# Fitting a nanobody to archaeal Gar1

The target is the H/ACA RNA-protein complex protein Gar1 from a Candidatus Bathyarchaeota archaeon: MSDKKLIGKGLHKSKGNNNLVISLETETRLGQPVSDKNGKVIGKIFDVFGPIEAPFASIKLFEGVDIGKPEGKPVFLSDKPAKSDKRNKRRARKRRKSR

The starting binder is a nanobody: QVQLVESGGGLVQAGGSLRLSCAASGNIDIILAVGWYRQTPGSQRELVATIRIYSDSGAGNTNYVDSVKGRFTISGDNAKNTVYLQMSSLKPEDTAVYYCNLFGVYPDDGRPYTYWGQGTQVTVSS

A model of the two together, with the target as the first chain:
Amino acid sequence: MSDKKLIGKGLHKSKGNNNLVISLETETRLGQPVSDKNGKVIGKIFDVFGPIEAPFASIKLFEGVDIGKPEGKPVFLSDKPAKSDKRNKRRARKRRKSR
Amino acid sequence: QVQLVESGGGLVQAGGSLRLSCAASGNIDIILAVGWYRQTPGSQRELVATIRIYSDSGAGNTNYVDSVKGRFTISGDNAKNTVYLQMSSLKPEDTAVYYCNLFGVYPDDGRPYTYWGQGTQVTVSS
């Protein structure tokens, strides 16, 4: 189905912020964008932690992204900016206008 | 807060077996991994074995340092909040203080946390 590279699976969605904790199966680095199984970019790697042989990551989800149930949700590596980048441009223009 | 207590160490002849236990207490709802490490005087603490805990499987991936593969087994007992290291075919070079390590995240913000046990001595005589 997907030709994207799986980087891990969801474990926990934080209650007080917009972070998704995942298991890591693939080498990665901070700030790298990630997507769902459909190729939608959902956020970026915020932190990498845990034992070297059992790594985890936190994903800073983009505002408004709904991942549904986090447990077991596959997460993929993305090299491309989000197709829904219009939301960021609209917010940037709003911030400029309200000044 | 989580507290870890190791037990099961001691003196054993080469070729023998020991079972180390690591009992966790406190709020352990969001544990991601548990590991066993060992240290000899004058050396850095080294990884021995880890197990990743997945909520949907109850058991996760295990990893071992090459020198213990086939001889040591990490396992868990969720009902007792306890992780074990079964050590078989012990060698004098396995002599060390063994520490368990618990790694997890806080549920509110996903901040990582870790806890270490106090250690248990394993001595393998030739």
């Amino acid at each position: 189905m997907s030709d994207k590279k799986l980087i891990g699976k969801g474990l926990h969605k934080s209650k007080g912020n917009n972070n998704l904790v995942i298991s890591l199966e693939t080498e990665t680095r901070l700030g790298q964008p990630v997507s769902d199984k459909n190729g939608k970019v959902i956020g970026k790697i915020f932190d990498v932690f845990g034992p070297i042989e059992a790594p985890f990551a936190s994903i800073k989800l983009f505002e408004g992204v709904d991942i549904g149930k986090p447990e077991g949700k596959p997460v993929f590596l993305s090299d491309k900016p989000a197709k829904s980048d219009k939301r960021n441009k609209r917010r940037a223009r709003k911030r400029r206008k309200s000044r | 807060q989580v507290q870890l207590v190791e037990s099961g160490g001691g003196l054993v002849q080469a070729g023998g077996s020991l079972r180390l236990s690591c009992a966790a207490s406190g709020n352990i709802d969001i544990i991601l991994a548990v590991g066993w490490y060992r240290q000899t005087p004058g050396s850095q603490r080294e990884l021995v074995a880890t197990i990743r805990i997945y909520s949907d499987s109850g058991a996760g991936n295990t990893n071992y340092v090459d020198s213990v593969k086939g001889r040591f087994t990490i396992s868990g007992d969720n009902a007792k909040n306890t992780v074990y290291l079964q050590m078989s075919s012990l060698k004098p070079e396995d002599t060390a203080v063994y520490y368990c390590n618990l790694f997890g995240v806080y549920p509110d913000d996903g901040r990582p946390y870790t806890y270490w046990g106090q250690g248990t001595q394993v001595t393998v005589s030739s």

The site spans Gar1 strands carrying Leu11, His12, Val21, Phe49 and Phe56, plus loops around Gly16 and Pro51. The nanobody meets it mainly through its three variable loops, CDR1 to CDR3. Numbering runs sequentially along each chain, without an antibody scheme.

Each mutation's effect is inferred from a modelled complex, so structures and outcomes alike are computed, not measured. Every round mutates the incumbent, the best nanobody so far, and is compared with it.

## Around the strands and the Gly16 loop

Round 1. Tyr54 in CDR2 rests on Gar1's Leu11 and Ser23. Does Y54N strengthen or weaken the modelled complex?

Result: It does neither, and the incumbent stays. Asn54 finds no lasting contact, and the binder's Arg52 loses its salt bridge to Gar1's Glu25. Apparently these interactions contribute little here.

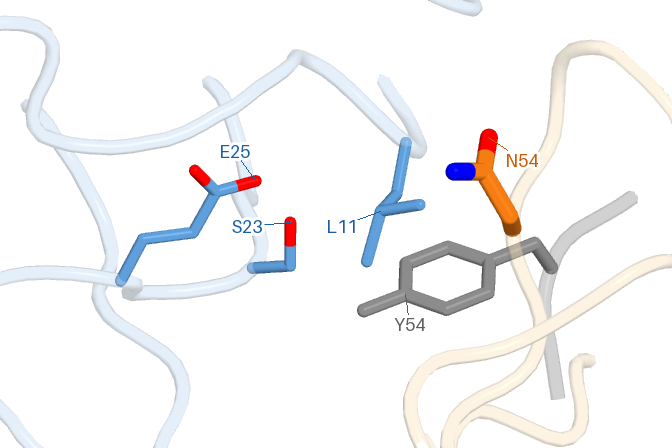
Y54N near Gar1's Leu11, Ser23 and Glu25, with the old side chain gray, the new one orange and target residues blue. The close-ups each come from a single predicted structure, whose polar contacts are dashed; a bond that most other predictions lack is treated as absent in the text.

Round 2. Leu32 in CDR1 touches Gar1's Phe56, Tyr54 covers Leu11 and Ser23, neighbouring Ser55 grazes Glu71, and CDR3's Gly110 backbone hydrogen-bonds to Ser14. Is predicted binding worse or better with L32H/Y54F/S55H/G110L?

Result: Worse, with no reliable pose. A polar histidine may suit Phe56 poorly, or leucine may crowd the CDR3 turn, but the mutations cannot be judged separately.

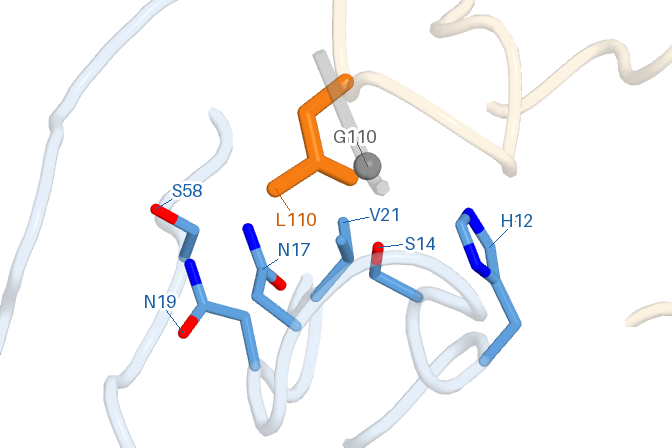
G110L with Gar1's His12, Ser14, Asn17 and Val21.

Round 3. Phe103 in CDR3 lies against Gar1's Phe49, Gly50, Pro51 and Phe56. Is F103Y positive, negative or null for predicted affinity?

Result: Null, most likely, so it is not kept. Tyr103 retains Gly50 and Pro51, the binder's Leu32 picks up Phe49, and the Arg52 salt bridge disappears. Either aromatic ring seems to serve.

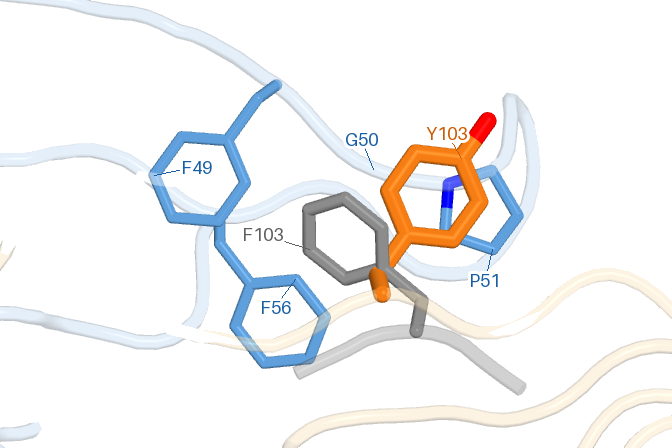
F103Y beside Gar1's Phe49, Gly50, Pro51 and Phe56.

Round 4. F103S removes the ring from that same patch. Would it leave modelled binding unaffected?

Result: No, binding is predicted to drop, and the model cannot place the nanobody with confidence. Small, polar serine probably leaves the greasy surface uncovered.

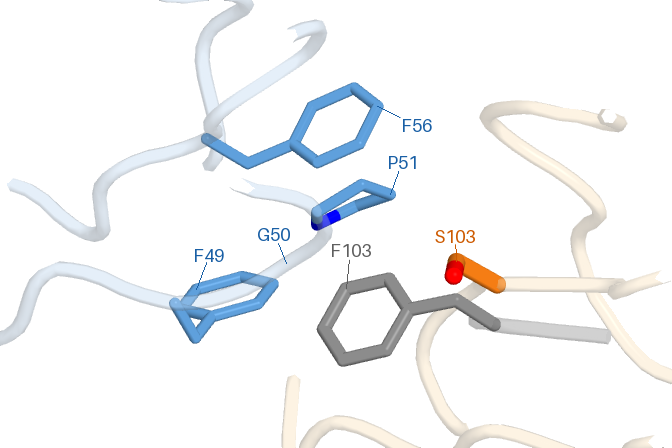
F103S at Gar1's Phe49, Gly50, Pro51 and Phe56.

Round 5. Asp109 in CDR3 hydrogen-bonds through its backbone to Gar1's Asn17. Does D109L strengthen or weaken the predicted complex?

Result: Neither, and the incumbent holds. Leu109 keeps that bond, which needs no particular side chain, and leans on Gly16 and Asn17. The binder's Arg52 trades a hydrogen bond to Pro55's backbone for contact with Ser23.

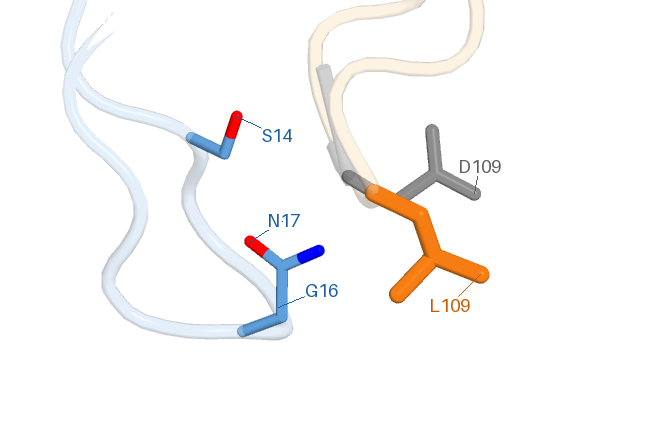
D109L next to Gar1's Ser14, Gly16 and Asn17.

## The flanks at Glu53, Leu11 and Asn17

Round 6. Arg52 in CDR2 pairs with Gar1's Glu25, bonds to the Leu24 and Pro55 backbones, and touches Ala54 and Phe56. In CDR3, Val105 sits on Gar1's Val21 and Phe49, Tyr106 has no stable partner, and Asp108 makes backbone bonds with Lys15 and Gly16. Is predicted binding worse or better with R52Y/V105L/Y106G/D108F?

Result: Better, and this becomes the incumbent. The pose shifts. Tyr52 lies along Gar1's Pro51, Glu53 and Ala54, hydrogen-bonding to Glu53. Leu105 touches Phe49, Phe108 only brushes Gly16, and Gly106 stays clear.

CDR1's Asp29 now hydrogen-bonds to Gar1's His12 and Lys15 backbone, partners that the binder's Pro107 gives up, while framework Leu47 leaves Glu53. The new seating may be the benefit, but no single mutation can claim it.

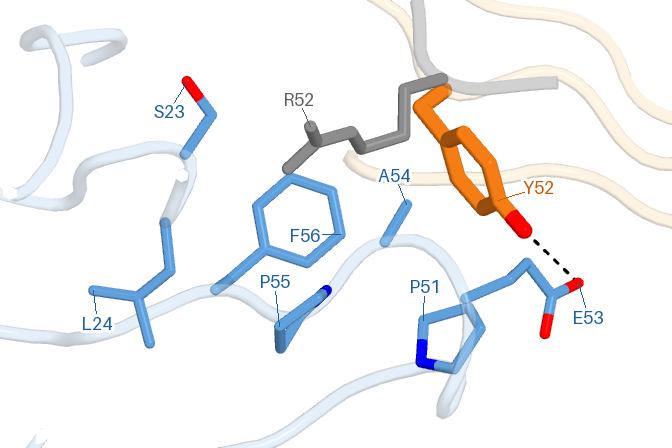
R52Y among Gar1's Pro51, Glu53, Ala54 and Phe56.

Round 7. Tyr54 now rests only on Gar1's Leu11. In this setting, is Y54N positive, negative or null for predicted affinity?

Result: Positive, most likely, and it joins the incumbent. Asn54 merely skims Leu11 and Ser23, so no new contact explains the gain. A mutation that was neutral in round 1 may help now because the shifted pose leaves less room for a ring.

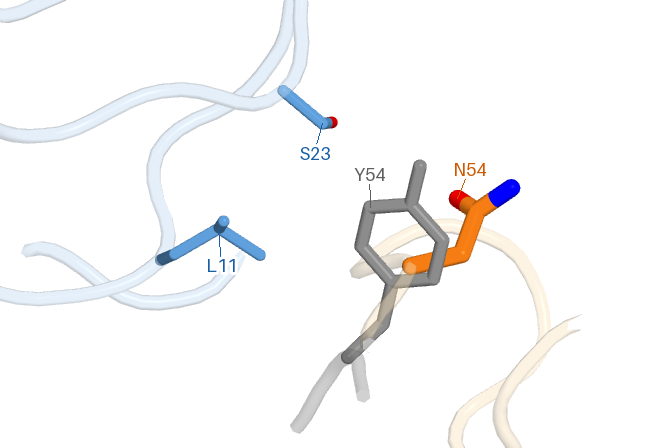
Y54N beside Gar1's Leu11 and Ser23.

Round 8. Gly110 lightly touches Gar1's Ser14, Gly16 and Asn17. Would G110D leave modelled binding unaffected?

Result: No, predicted binding falls sharply, with no dependable pose. Glycine can adopt backbone angles that other residues resist, and this turn may need them, or simply lack room for a side chain.

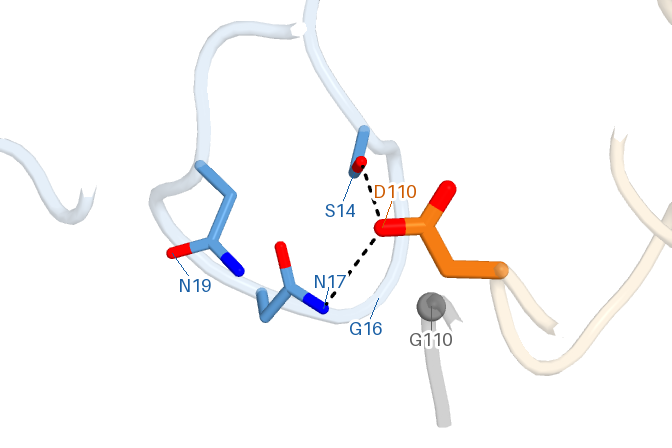
G110D facing Gar1's Ser14, Gly16, Asn17 and Asn19.

Round 9. Ser55 in CDR2 grazes Gar1's Lys9, Gly10, Leu11, Ser23 and Gly72. Does S55P strengthen or weaken the modelled complex?

Result: It weakens it greatly, leaving the placement uncertain. Proline restricts the backbone and removes its amide hydrogen, which could distort a closely fitted loop.

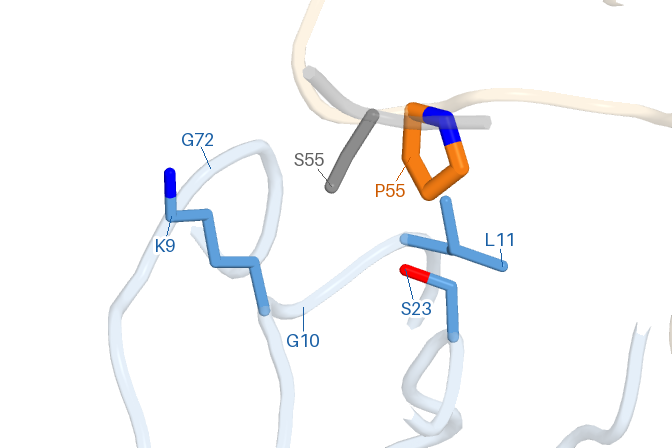
S55P overlaid on the incumbent's pose, near Gar1's Lys9, Gly10, Leu11, Ser23 and Gly72.

Round 10. S55E puts a longer, charged side chain among those same neighbours. Is predicted binding worse or better?

Result: Much worse, again without a trustworthy pose. Gar1's nearby Glu71 might repel glutamate, but since proline also fares badly, a snug space suited to serine is the broader guess.

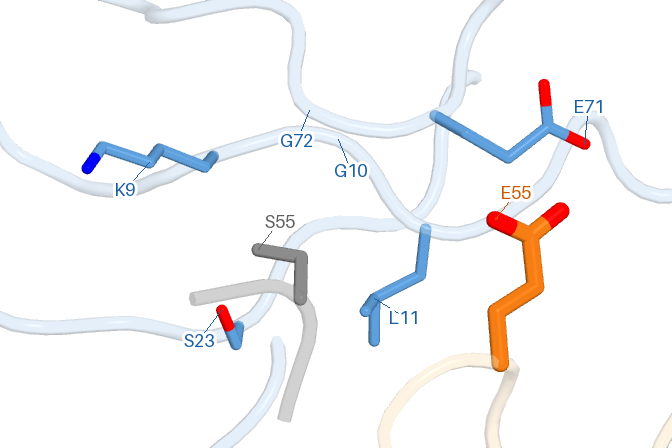
S55E overlaid on the incumbent's pose, near Gar1's Lys9, Leu11, Ser23 and Glu71.

## The Phe49 patch and its surroundings

Round 11. Phe103 now covers Gar1's Phe49, Gly50 and Phe56. Is F103S positive, negative or null for predicted affinity?

Result: Negative, most likely. Ser103 holds no lasting contact with the target. Together with round 4, this suggests that both poses rely on a ring here.

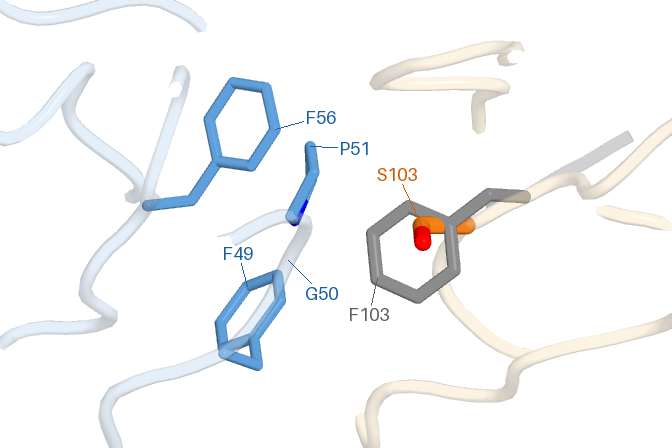
F103S opposite Gar1's Phe49, Gly50, Pro51 and Phe56.

Round 12. The incumbent's Leu105 spans Gar1's Val21 and Phe49. Would reverting it with L105V leave modelled binding unaffected?

Result: No, a large drop is predicted, and no convincing pose emerges. Valine reached both residues in the starting design, so the shifted pose probably needs leucine's extra length.

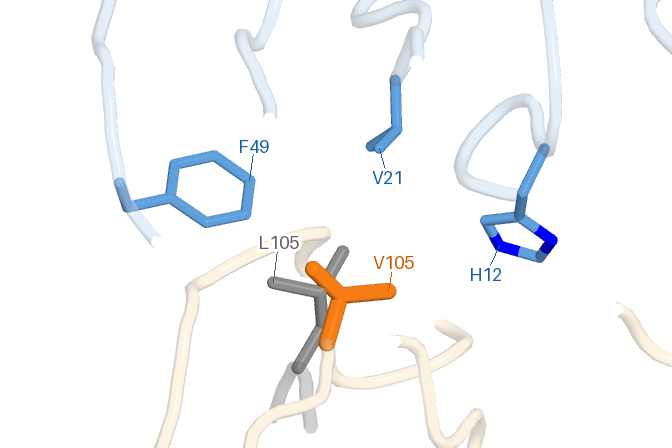
L105V near Gar1's His12, Val21 and Phe49.

Round 13. Gly106 in CDR3 has no steady partner on Gar1. Does restoring tyrosine with G106Y strengthen or weaken the modelled complex?

Result: It weakens it severely, and the pose becomes unreliable. Contacts do not explain this. Perhaps the remodelled CDR3 needs glycine's freedom to bend, although the original loop accepted tyrosine.

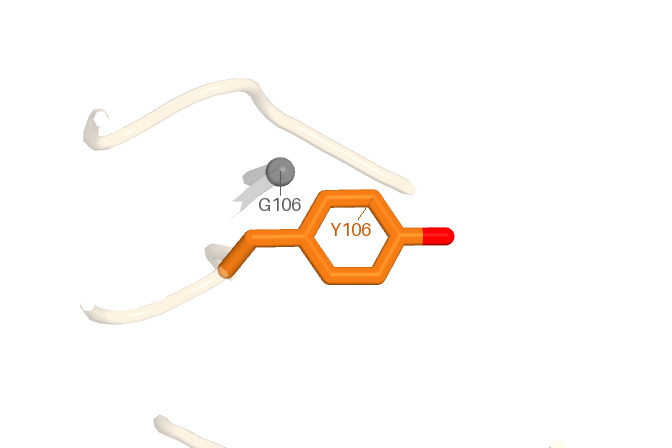
G106Y, with no target residue close enough to draw.

Round 14. Leu32 touches Gar1's Phe49 and Phe56, Tyr52 engages Pro51, Glu53 and Ala54, and Phe108 and Asp109 brush the Gly16 loop. Is predicted binding worse or better with L32V/Y52R/F108V/D109S?

Result: Far worse, with no credible pose. Shortening Leu32 and removing Tyr52's ring could each cost packing, but the blame cannot be divided among these mutations.

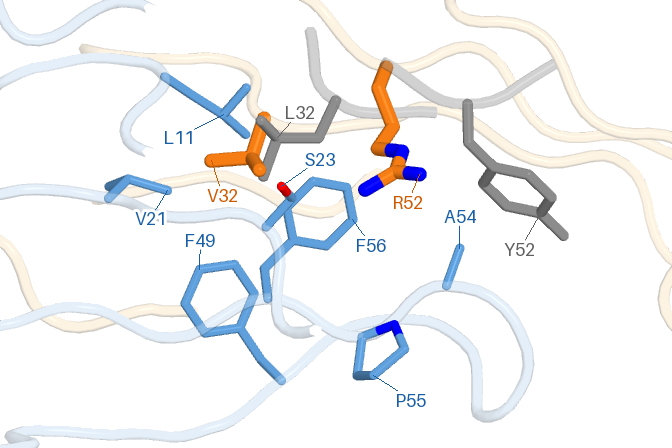
Y52R and L32V around Gar1's Phe49, Ala54, Pro55 and Phe56.

## The CDR3 turn and the Leu11 edge

Round 15. G110N places an uncharged amide where glycine skims Gar1's Ser14, Gly16 and Asn17. Is it positive, negative or null for predicted affinity?

Result: Strongly negative, most likely, and the model settles on no firm pose. Because asparagine suffers like aspartate, size or backbone shape is a likelier cause than charge.

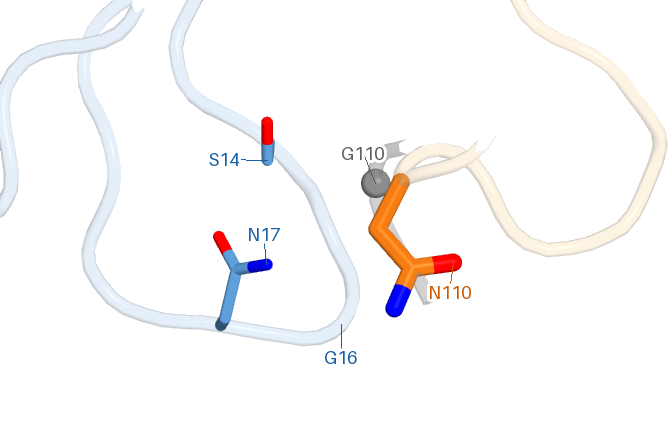
G110N beside Gar1's Ser14, Gly16 and Asn17.

Round 16. Ile53 in CDR2 sits against Gar1's Leu11. Would I53Y leave modelled binding unaffected?

Result: No, predicted binding rises greatly, giving a new incumbent. Tyr53 itself only grazes Leu11 and Phe56. However, the binder's Asn54 gains a hydrogen bond from its backbone to Gar1's Ser23 and packs against Phe56, while Asp56 reaches Gar1's Gly72. The tyrosine probably helps by reseating its neighbours.

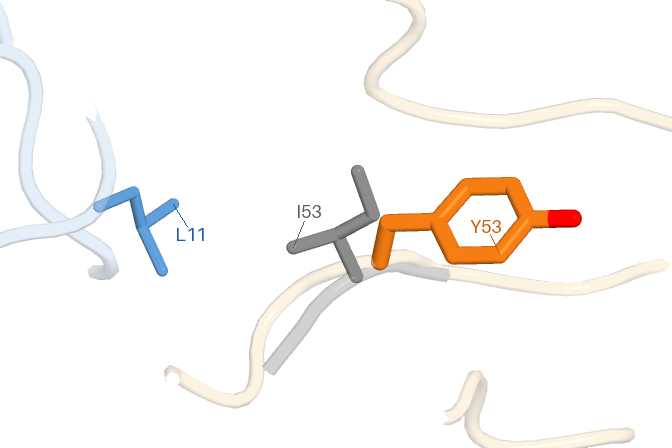
I53Y next to Gar1's Leu11.

Round 17. Asp109 makes only glancing contact with Gar1's Gly16 and Asn17. Does D109G strengthen or weaken the modelled complex?

Result: It weakens it considerably and is dropped. Gly109 skims Ser14 and Asn17. The binder's Asp29 gains a hydrogen bond to Ser14 but stops packing against Lys15, Leu105 loses Val21, and Pro107 loses its backbone bond with Gly16. Since leucine was tolerated in the earlier pose, excess flexibility seems a likelier cause than lost charge.

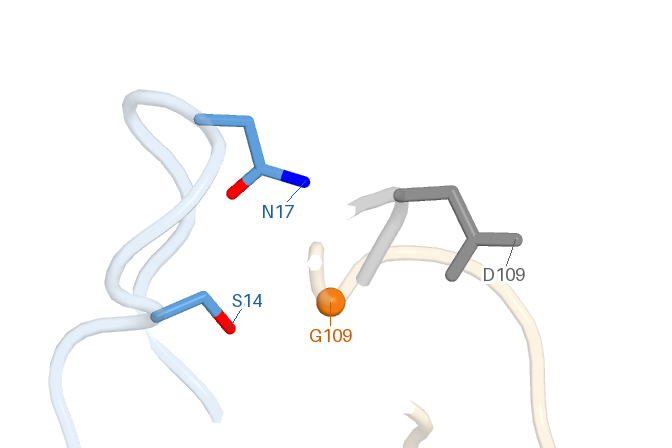
D109G near Gar1's Ser14 and Asn17, with the previous binder overlaid on the new pose.

## The whole interface

The best design comes from round 16 and carries R52Y/I53Y/Y54N/V105L/Y106G/D108F: QVQLVESGGGLVQAGGSLRLSCAASGNIDIILAVGWYRQTPGSQRELVATIYYNSDSGAGNTNYVDSVKGRFTISGDNAKNTVYLQMSSLKPEDTAVYYCNLFGLGPFDGRPYTYWGQGTQVTVSS

Its interface is confidently modelled, and its predicted binding is far better than the starting nanobody's.

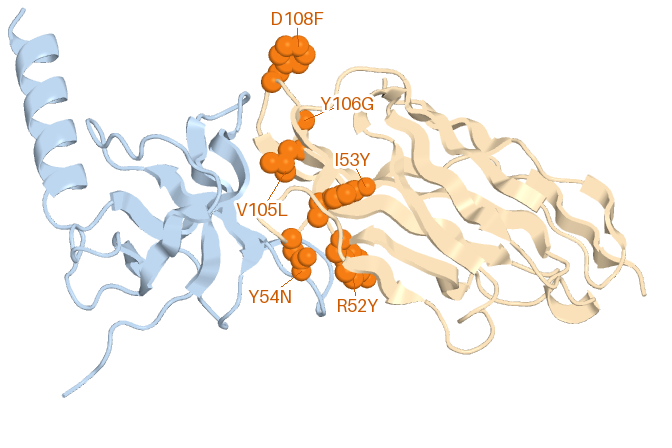
The final complex, with Gar1 pale blue, the nanobody pale orange and side chains that differ from the start as orange spheres.

The predictions favor a hydrophobic centre over Gar1's Val21, Phe49 and Phe56, supplied by the binder's Leu32, an aromatic ring at 103, leucine at 105 and Pro112. Around it, binder Asp29 and Ile30 meet His12, Pro107 bonds to the Gly16 backbone, and Tyr52 offers a ring and a hydrogen bond to the Pro51–Ala54 loop, though that tyrosine is never tested alone. In CDR2, the models prefer tyrosine at 53 followed by a compact asparagine that can approach Gar1's Ser23.

In this pose, they argue against shrinking the binder's 103 or 105, putting proline or glutamate at 55, replacing the glycines at 106 and 110, or adding one at 109. Those last four positions touch Gar1 lightly or not at all, yet appear to shape the loops that deliver the main contacts.